# Reading a nanobody interface on SRP19

The surface this nanobody covers is made mainly of a helix and a neighbouring strand, joined by a short loop. The helix offers charged and polar side chains, the strand offers an exposed backbone edge, and both contribute to a hydrophobic patch between them. The target is the signal recognition particle 19 kDa protein (SRP19) from Vulcanisaeta.

Target sequence: MDRRDYWIIWTVYFDSSKSRGFGRKVPSNVAIKSPTIDELVKAISNLGLEFEVYGDKKHPGNWFEGPYGYVAVKKESAIRRFGSINKRRLLMLIARELVRIRQSTAQARSS

Starting nanobody: QVQLQESGGGLVQPGGSLRLSCAASGTGADLRYAGWYRQAPGKERELVASIFRDGSANYAESVEGRFTISRDNVKNTLYLQMNSLKPEDTAMYYCRDAYTHSWGQGTQVTVSS

Predicted starting complex, target first:
């Protein structure tokens, strides 16, 4: 895969329990506590994007707190879906979707 | 390493039906998020349908209402039921497991009079 074709989206980007210095990239009021890779995957899939999942990877800025994982989103699929979009706008769309999924997931049991 | 084996493709008349299967085997072969993609000659590969282990599914607009994705978690097998087939559905169909980054070898579906 050519990495220039992808945006790398880490779970910690959306973690309300982390400061921006420890990896959060969205405002805390649209973040959720300790998002999982499965929740991130579901959010990105609901947006209709193409992606690959890297579930057992450590984020460089916070590697010591266990695996966070990331999803590699194909930029072209995001641009085709949403038109003029950048990574920051995509992160906000994902964050809103994660909030909705967390509410739905609260009724489901852990696997 | 995960192995994905597609089957069920073939030649069918417009309006016909086919059922594709994708058997997963090997270490980590649990199909947590998996789907079907297709690629017609000269076109980019496109997502057709995807399904989570819990059974929730998504479909491309071009196939919604005609195709049904399903899974058998005991057999680790993914299915695609294709009804009301059209010539534009002609493509090589691939199974994919997004967590293991695995692709199958493909199975050809040809819809022709």
């Amino acid at each position: 895969m050519d990495r220039r074709d992808y945006w790398i989206i880490w779970t910690v980007y959306f973690d309300s329990s982390k400061s921006r210095g420890f990896g959060r990239k969205v405002p805390s009021n649209v973040a959720i506590k300790s998002p999982t890779i499965d929740e991130l995957v579901k959010a990105i899939s609901n947006l209709g994007l193409e992606f690959e999942v890297y579930g057992d990877k450590k984020h460089p800025g916070n590697w010591f707190e266990g695996p966070y994982g990331y999803v590699a989103v194909k930029k072209e699929s995001a641009i085709r879906r949403f038109g003029s979009i950048n990574k920051r706008r995509l992160l906000m769309l994902i964050a809103r979707e994660l909030v909705r999924i967390r509410q739905s997931t609260a009724q489901a049991r852990s696997s | 390493q995960v192995q994905l084996q597609e089957s069920g493709g073939g030649l069918v008349q417009p309006g016909g039906s086919l059922r594709l299967s994708c058997a997963a085997s090997g270490t980590g072969a649990d199909l947590r998020y998996a789907g079907w993609y297709r690629q017609a000659p000269g076109k980019e590969r496109e997502l057709v349908a995807s399904i989570f282990r819990d059974g929730s599914a998504n479909y491309a607009e071009s196939v919604e209402g005609r195709f049904t994705i399903s899974r058998d978690n005991v057999k680790n097998t993914l299915y695609l039921q294709m009804n009301s087939l059209k010539p534009e559905d002609t493509a090589m169909y691939y199974c994919r497991d997004a967590y293991t980054h695995s692709w199958g070898q493909g199975t050809q579906v040809t819809v022709s009079s």

Numbering runs sequentially along each chain, without an antibody scheme. All structures and binding outcomes here are computational estimates, and none has been measured.

At the start, the binder's CDR1 and CDR2 loops mostly face the target helix around Asp38, Val41, Lys42 and Ser45, while CDR3 lies along the strand from Phe51 to Tyr54. Each mutant carries one or more swaps in the binder and is compared with the baseline, the best design so far.

## 1. Binder Arg32, Phe52 and His101

We begin with p.Arg32Gly, p.Phe52Asp and p.His101Tyr. Arg32 forms a salt bridge with target Asp38, and Phe52 covers Val41, Lys42 and Ser45. His101 rests against target Val53 and Tyr54 and hydrogen-bonds to the Val53 backbone. If built, would this mutant beat the baseline?

Prediction: Probably not; it would fall short.

The model finds no reliable pose. Losing a salt bridge and putting a charge beside hydrophobic surface could both hurt, but the swaps cannot be separated.

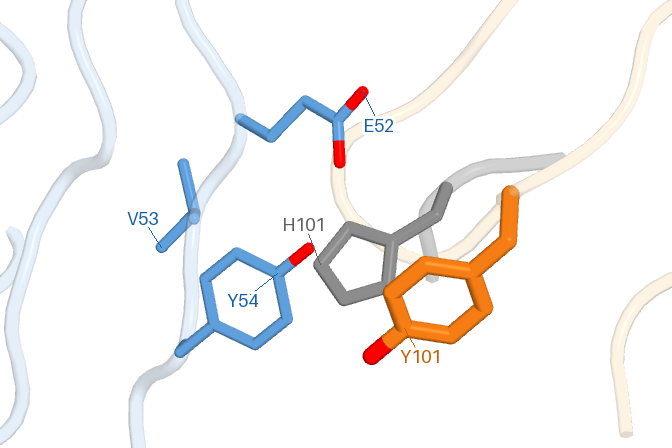
The p.His101Tyr swap, overlaid on the earlier pose near target Glu52, Val53 and Tyr54, with the old side chain gray, the new one orange and target residues blue. Throughout, dashed lines are the polar contacts of just the one model drawn; a bond that most other predictions lack is treated as absent in the text.

## 2. Binder Asn58 and Tyr99

Next come p.Asn58Gly and p.Tyr99Trp. Asn58 only grazes target Ser45 and Asn46, while Tyr99 hydrogen-bonds to Asp38 and leans on Val41 and Val53. What is your verdict?

Prediction: Favourable; binding goes up by a large margin.

The pose shifts. Trp99 lies against target Val53 and Gly55, and Gly58 makes no stable contact. Binder Tyr33 now hydrogen-bonds to target Asp38, which loses its salt bridge with binder Arg32. The broader ring may suit the strand, or glycine may let CDR2 settle. Both swaps enter the baseline.

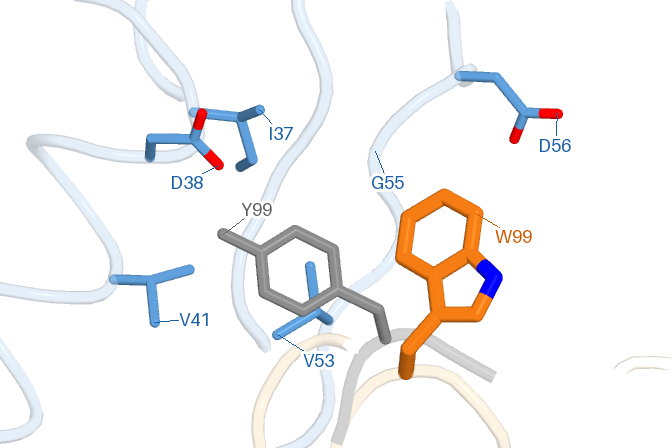
The p.Tyr99Trp swap among target Ile37, Asp38, Val41, Val53 and Gly55.

## 3. Binder Phe52

In this baseline, Phe52 sits against target Lys42 and Ser45. Would you tag p.Phe52Ile as better, worse or a tie?

Prediction: Worse, and by far.

No dependable pose emerges. Isoleucine keeps the position hydrophobic, so shape may be the problem, though there are no contacts to confirm it.

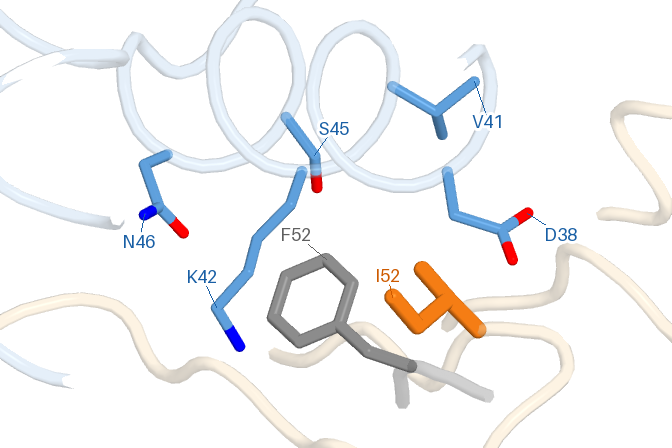
The p.Phe52Ile swap beside target Val41, Lys42 and Ser45.

## 4. Binder Phe52 again

Now p.Phe52Val replaces the same ring, again lying against target Lys42 and Ser45. How would you describe its impact on binding?

Prediction: Positive, most likely.

Val52 touches target Val41 and Lys42. Binder Leu47 reaches target Leu49 and Glu50, and binder Ser50 reaches Phe51, although the salt bridge from binder Glu44 to target Arg80 goes. A compact side chain may let this face settle closer, but the contacts do not explain why isoleucine, one carbon larger, fares so differently. Val52 joins the baseline.

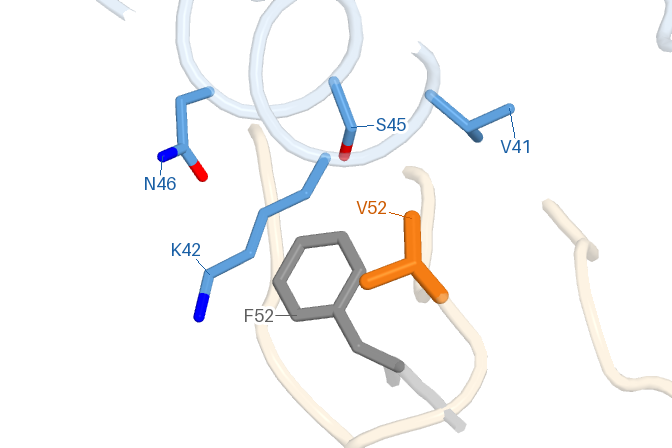
The p.Phe52Val swap beside target Val41, Lys42 and Ser45.

## 5. Binder Ala98 and His101

Consider p.Ala98Thr with p.His101Asn. Ala98 touches target Phe51 and pairs backbone to backbone with Val53. His101 lies against target Glu52 and Tyr54, hydrogen-bonding to Glu52 and the Val53 backbone. Does this pair make the binder stick better?

Prediction: No, it makes binding much worse.

The complex cannot be placed with confidence. Both swaps alter residues that hold the target strand, so either could be responsible.

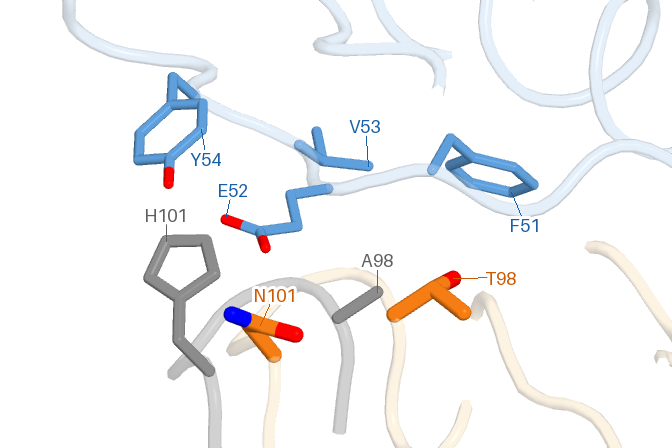
The p.His101Asn and p.Ala98Thr swaps along target Phe51 to Tyr54.

## 6. Binder Ala57, Ala98 and His101

This mutant combines p.Ala57Thr, p.Ala98Gly and p.His101Asn. Ala57 just brushes target Ser45 and Asn46, while Ala98 and His101 hold the strand as before. Is it a better binder than the baseline?

Prediction: No, it is a far poorer one.

Again the pose is uncertain. Glycine removes the methyl group that meets target Phe51, and asparagine lacks histidine's ring, so the hold on the strand may loosen twice over.

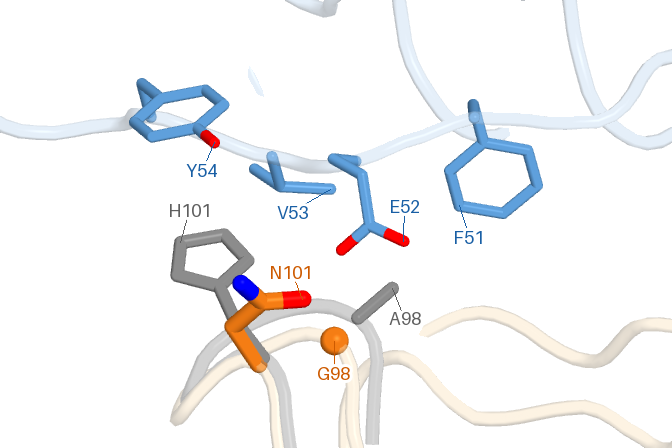
The p.His101Asn and p.Ala98Gly swaps, overlaid on the earlier pose along target Phe51 to Tyr54.

## 7. Binder Gly58

The backbone of Gly58 now hydrogen-bonds to target Ser45. Would a mutant with p.Gly58Pro outdo the baseline?

Prediction: Probably not; it would fall far short.

Pro58 presses against target Lys42 and Ser45, but the hydrogen bond is gone. Binder Leu47 and Ser50 lose their contacts with target Leu49 to Phe51, and regaining the salt bridge to target Arg80 does not compensate. Proline has no backbone NH and restricts the chain, which may reposition this face.

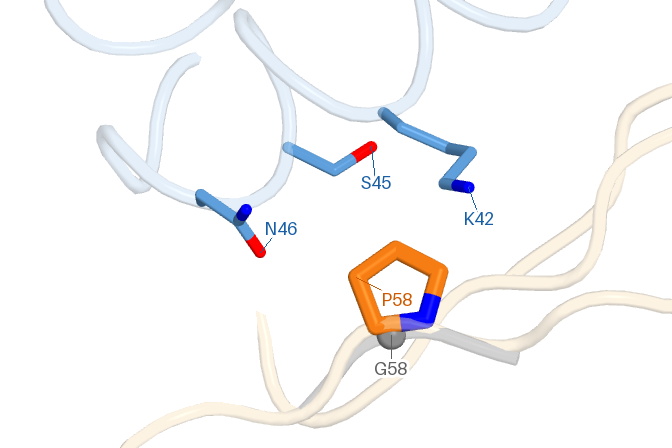
The p.Gly58Pro swap near target Lys42, Ser45 and Asn46, with the old binder overlaid on the new pose.

## 8. Binder Arg53, Trp99 and His101

Take p.Arg53Lys, p.Trp99Tyr and p.His101Asn together. Arg53 forms a salt bridge with target Asp38, Trp99 covers Val53 and Gly55, and His101 holds Glu52 to Tyr54. What verdict do you give?

Prediction: Unfavourable; binding drops steeply.

No credible pose is found. Lysine keeps the charge and tyrosine stays aromatic, so suspicion falls on Asn101, shared with mutants 5 and 6, although it is not isolated.

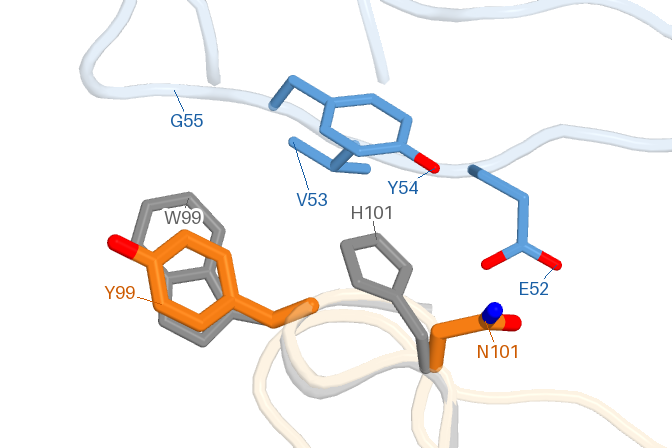
The p.Trp99Tyr and p.His101Asn swaps, overlaid on the earlier pose beside target Glu52 to Gly55.

## 9. Binder Tyr33, Gly58 and Tyr59

Here we have p.Tyr33Ala, p.Gly58His and p.Tyr59Gln. Tyr33 hydrogen-bonds to target Asp38 and touches Val41 and Val53. The backbones of Gly58 and Tyr59 hydrogen-bond to target Ser45 and Arg81, respectively. Better, worse or a tie?

Prediction: Better.

The pose shifts. Ala33 meets target Phe51, His58 lies against Asn46 and Gly48, and Gln59 has no lasting contact. Binder Trp99 reaches target Ile37, binder Arg32 regains Asp38, and binder Ser56 hydrogen-bonds to Asn46. Removing the Tyr33 ring may make room for Trp99, but the credit belongs to the set. All three swaps enter the baseline.

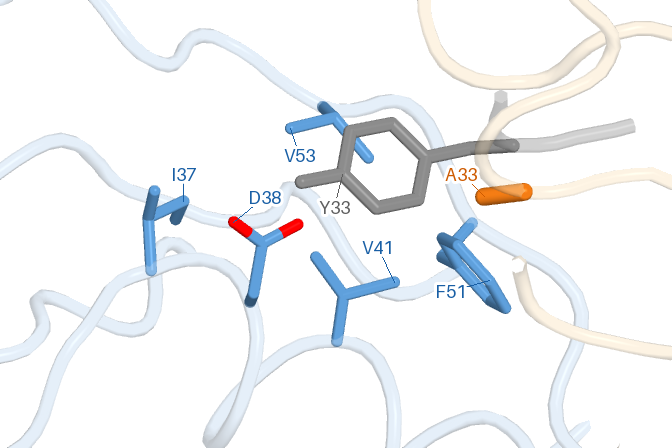
The p.Tyr33Ala swap among target Ile37, Asp38, Val41, Phe51 and Val53.

## 10. Binder Ser50, Asp54 and Ala98

Now try p.Ser50Asn, p.Asp54Gly and p.Ala98Ile. Ser50 hydrogen-bonds to the side chain and backbone of target Ser45, and Asp54 forms a salt bridge with Lys42. Ala98 touches target Phe51 and pairs with the Val53 backbone. What impact do you expect?

Prediction: Strongly negative, most likely.

Asn50 bonds to the backbone of target Leu49 instead, and Gly54 offers Lys42 only a backbone hydrogen bond. Ile98 touches target Phe51 and Glu52 but loses the backbone pairing. Giving up three polar anchors together probably outweighs the new contacts.

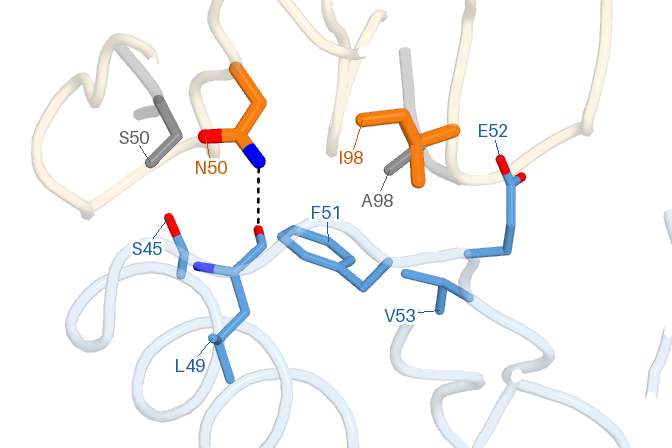
The p.Ala98Ile and p.Ser50Asn swaps near target Ser45, Leu49, Phe51 and Val53.

## 11. Binder Val52

Val52 now touches only target Lys42, and p.Val52Phe restores the original ring. Does that help the binder stick?

Prediction: No, it makes binding worse.

Phe52 spreads across target Asp38, Val41 and Lys42, so it touches more and still loses. The contacts alone do not explain this, though the ring may crowd the helix. As in mutant 4, valine comes out ahead.

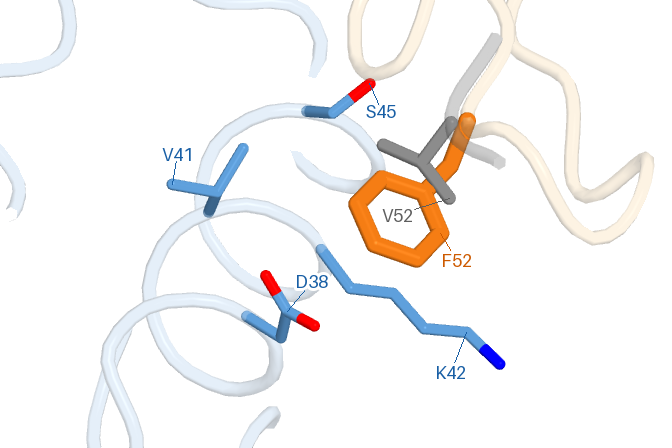
The p.Val52Phe swap beside target Asp38, Val41 and Lys42.

## 12. Binder Ala98, Trp99 and His101

CDR3 receives p.Ala98Ile, p.Trp99Tyr and p.His101Asn. Ala98 meets target Phe51 and the Val53 backbone, Trp99 covers Ile37, Val41 and Val53, and His101 lies against Glu52 and Tyr54 while bonding to the Val53 backbone. Is this the better binder?

Prediction: No, it is much poorer.

Ile98 keeps target Phe51, and Tyr99 trades Ile37 for a hydrogen bond to Asp38. Asn101 makes no persistent contact. Both hydrogen bonds to the target's Val53 backbone vanish, a likely reason for the drop.

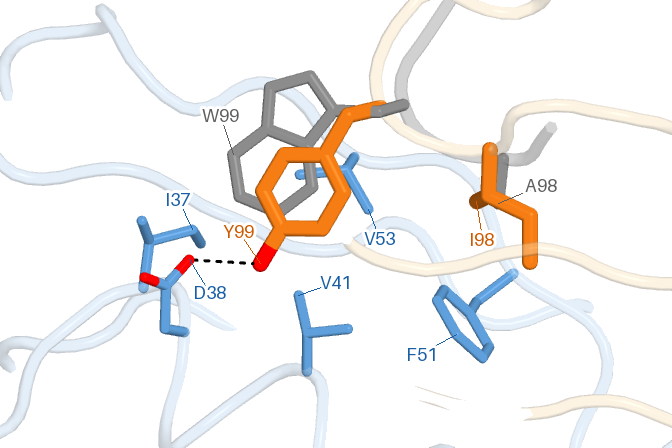
The p.Trp99Tyr and p.Ala98Ile swaps among target Ile37, Asp38, Val41, Phe51 and Val53.

## 13. Binder Arg32, Ser56 and His101

Suppose we make p.Arg32Leu, p.Ser56Gly and p.His101Phe. Arg32 pairs with target Asp38, Ser56 touches Lys42 and hydrogen-bonds to Asn46, and His101 holds the strand. Would this beat the baseline?

Prediction: Probably not; it would trail by a wide margin.

The model settles on no trustworthy pose. None of the new side chains can form a hydrogen bond, so polar contacts may be lost in all three loops.

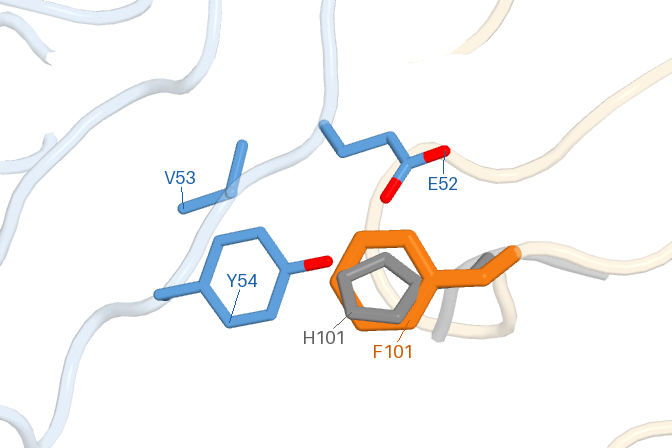
The p.His101Phe swap, overlaid on the earlier pose near target Glu52, Val53 and Tyr54.

## 14. Binder Gln59 and Ala98

The swaps here are p.Gln59Tyr and p.Ala98Met. Gln59 has no regular partner, while Ala98 touches target Phe51 and pairs with the Val53 backbone. Your verdict?

Prediction: Neutral; binding is about flat.

Tyr59 also has no regular partner, and Met98 keeps both of alanine's interactions. Unlike isoleucine, methionine does not branch next to the backbone, which may be why the pairing survives. The baseline stays.

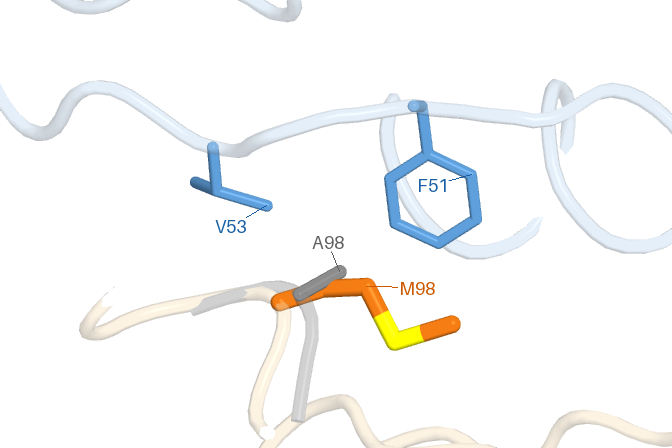
The p.Ala98Met swap beside target Phe51 and Val53.

## 15. Binder Trp99

Trp99 spans target Ile37, Val41 and Val53, near acidic Asp38. Is p.Trp99Arg better, worse or a tie?

Prediction: Worse.

Arg99 retains only target Val53 and makes no salt bridge, while binder Arg53 replaces Arg32 as the partner of target Asp38. A flexible, charged chain probably covers this hydrophobic patch less well than an aromatic ring.

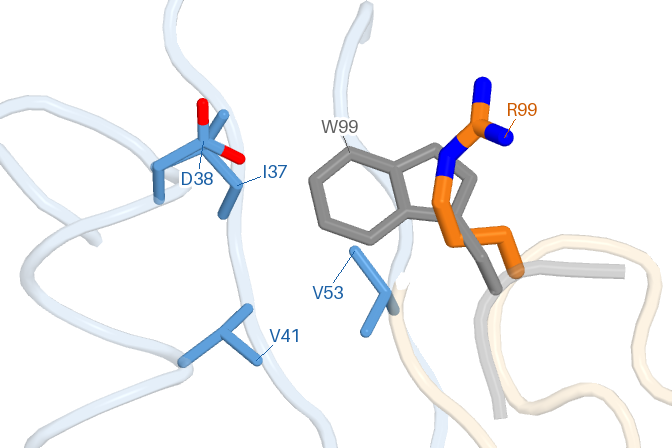
The p.Trp99Arg swap among target Ile37, Asp38, Val41 and Val53.

## 16. Binder Ser50, Trp99 and His101

Next are p.Ser50Gln, p.Trp99Tyr and p.His101Trp. Ser50 hydrogen-bonds to target Ser45, Trp99 covers the hydrophobic patch, and His101 holds Glu52, Tyr54 and the Val53 backbone. How would you describe the impact?

Prediction: Negligible, most likely.

Gln50 bonds to the backbones of target Ser45 and Leu49. Tyr99 covers target Val41 and Val53 and bonds to Asp38, which loses binder Arg32. Trp101 reproduces histidine's contacts, perhaps because it also offers a ring with an NH donor. The baseline is unchanged.

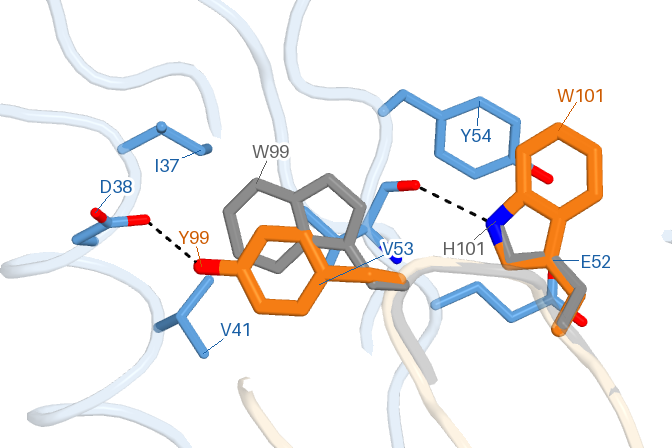
The p.Trp99Tyr and p.His101Trp swaps near target Asp38, Val41, Glu52, Val53 and Tyr54.

## 17. Binder Ser50 and Ser56

Consider p.Ser50Thr with p.Ser56Ile. Ser50 bonds to both the side chain and backbone of target Ser45, while Ser56 touches Lys42 and bonds to Asn46. Does the binder stick better?

Prediction: No, binding gets worse.

Thr50 keeps only the side-chain bond to target Ser45, and Ile56 touches Lys42 but cannot bond to Asn46. New salt bridges, from binder Arg53 and Glu61 to target Asp38 and Arg81, apparently fail to offset the lost hydrogen bonds.

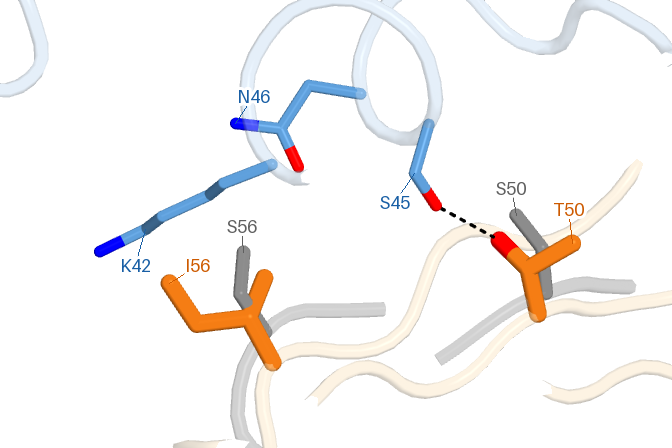
The p.Ser56Ile and p.Ser50Thr swaps beside target Lys42, Ser45 and Asn46.

## 18. Binder Val52, His58 and Trp99

This mutant carries p.Val52Leu, p.His58Lys and p.Trp99Tyr. Val52 touches target Lys42, His58 rests against Asn46 and Gly48, and Trp99 covers Ile37, Val41 and Val53. Is it a better binder than the baseline?

Prediction: No, it is a poorer one.

Leu52 touches target Lys42 and Ser45, and Tyr99 again trades Ile37 for Asp38. Lys58 bonds to the target's Asn46 backbone but brings positive charge near Arg81. Binder Ser50 and Ser56 each lose a hydrogen bond to the helix end. Repulsion or crowding could contribute.

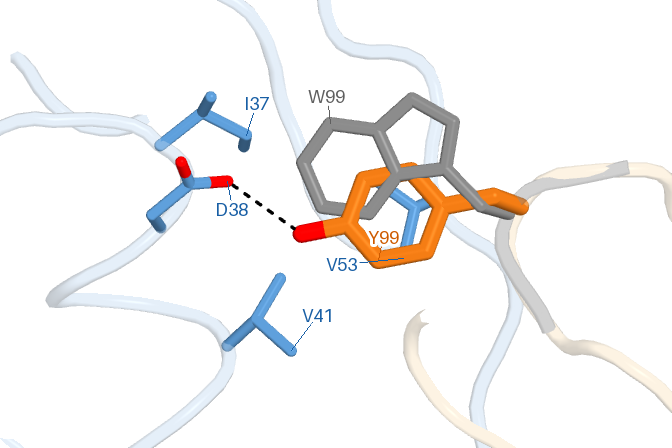
The p.Trp99Tyr swap among target Ile37, Asp38, Val41 and Val53.

## 19. Binder Ser50, Ser56 and His58

Now take p.Ser50Leu, p.Ser56Asp and p.His58Asp. The serines hydrogen-bond to target Ser45 and Asn46, respectively, and His58 lies against Asn46 and Gly48. If built, would this mutant win?

Prediction: Probably not; it would fall far short.

No convincing pose appears. Leucine removes a hydrogen-bonding group, and two aspartates beside binder Asp54 may concentrate too much negative charge, even with target Lys42 nearby.

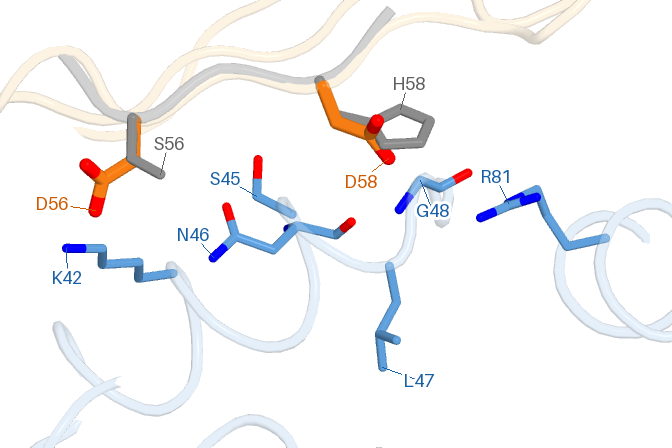
The p.His58Asp and p.Ser56Asp swaps, overlaid on the earlier pose near target Lys42, Asn46, Gly48 and Arg81.

## The design we carry away

Mutant 9 is the overall best, with a confidently modelled interface and much better predicted binding than the start. It differs by p.Tyr33Ala, p.Phe52Val, p.Asn58His, p.Tyr59Gln and p.Tyr99Trp.

Final nanobody: QVQLQESGGGLVQPGGSLRLSCAASGTGADLRAAGWYRQAPGKERELVASIVRDGSAHQAESVEGRFTISRDNVKNTLYLQMNSLKPEDTAMYYCRDAWTHSWGQGTQVTVSS

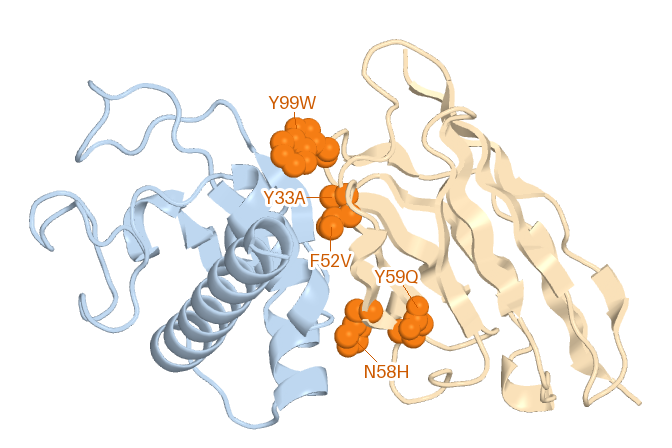
The whole final complex, with the target pale blue, the binder pale orange and side chains that differ from the start as orange spheres.

## What does this target want?

Along the target strand, the predictions favor two hydrogen bonds to the Val53 backbone, supplied by binder positions 98 and 101. Alanine suits 98, and histidine suits 101, where it also covers target Glu52 and Tyr54. Methionine at 98 and tryptophan at 101 each appear in a mutant that ties. Binder Arg96 adds a salt bridge to target Glu52.

Over target Ile37, Val41 and Val53, they favor an aromatic ring at binder position 99, tryptophan in the best design, with small Ala33 nearby against target Phe51.

Along the helix, they favor compact valine at binder position 52. The best design also matches charges, binder Arg32 to target Asp38 and binder Asp54 to target Lys42. Its Ser50 and Ser56 hydrogen-bond to target Ser45 and Asn46, and its His58 lies over Asn46 and Gly48.

The single swaps argue against isoleucine or phenylalanine at binder position 52, proline at 58 and arginine at 99. Combined swaps suggest, less firmly, avoiding asparagine at 101, threonine or isoleucine at 98, and hydrophobic replacements for the two serines.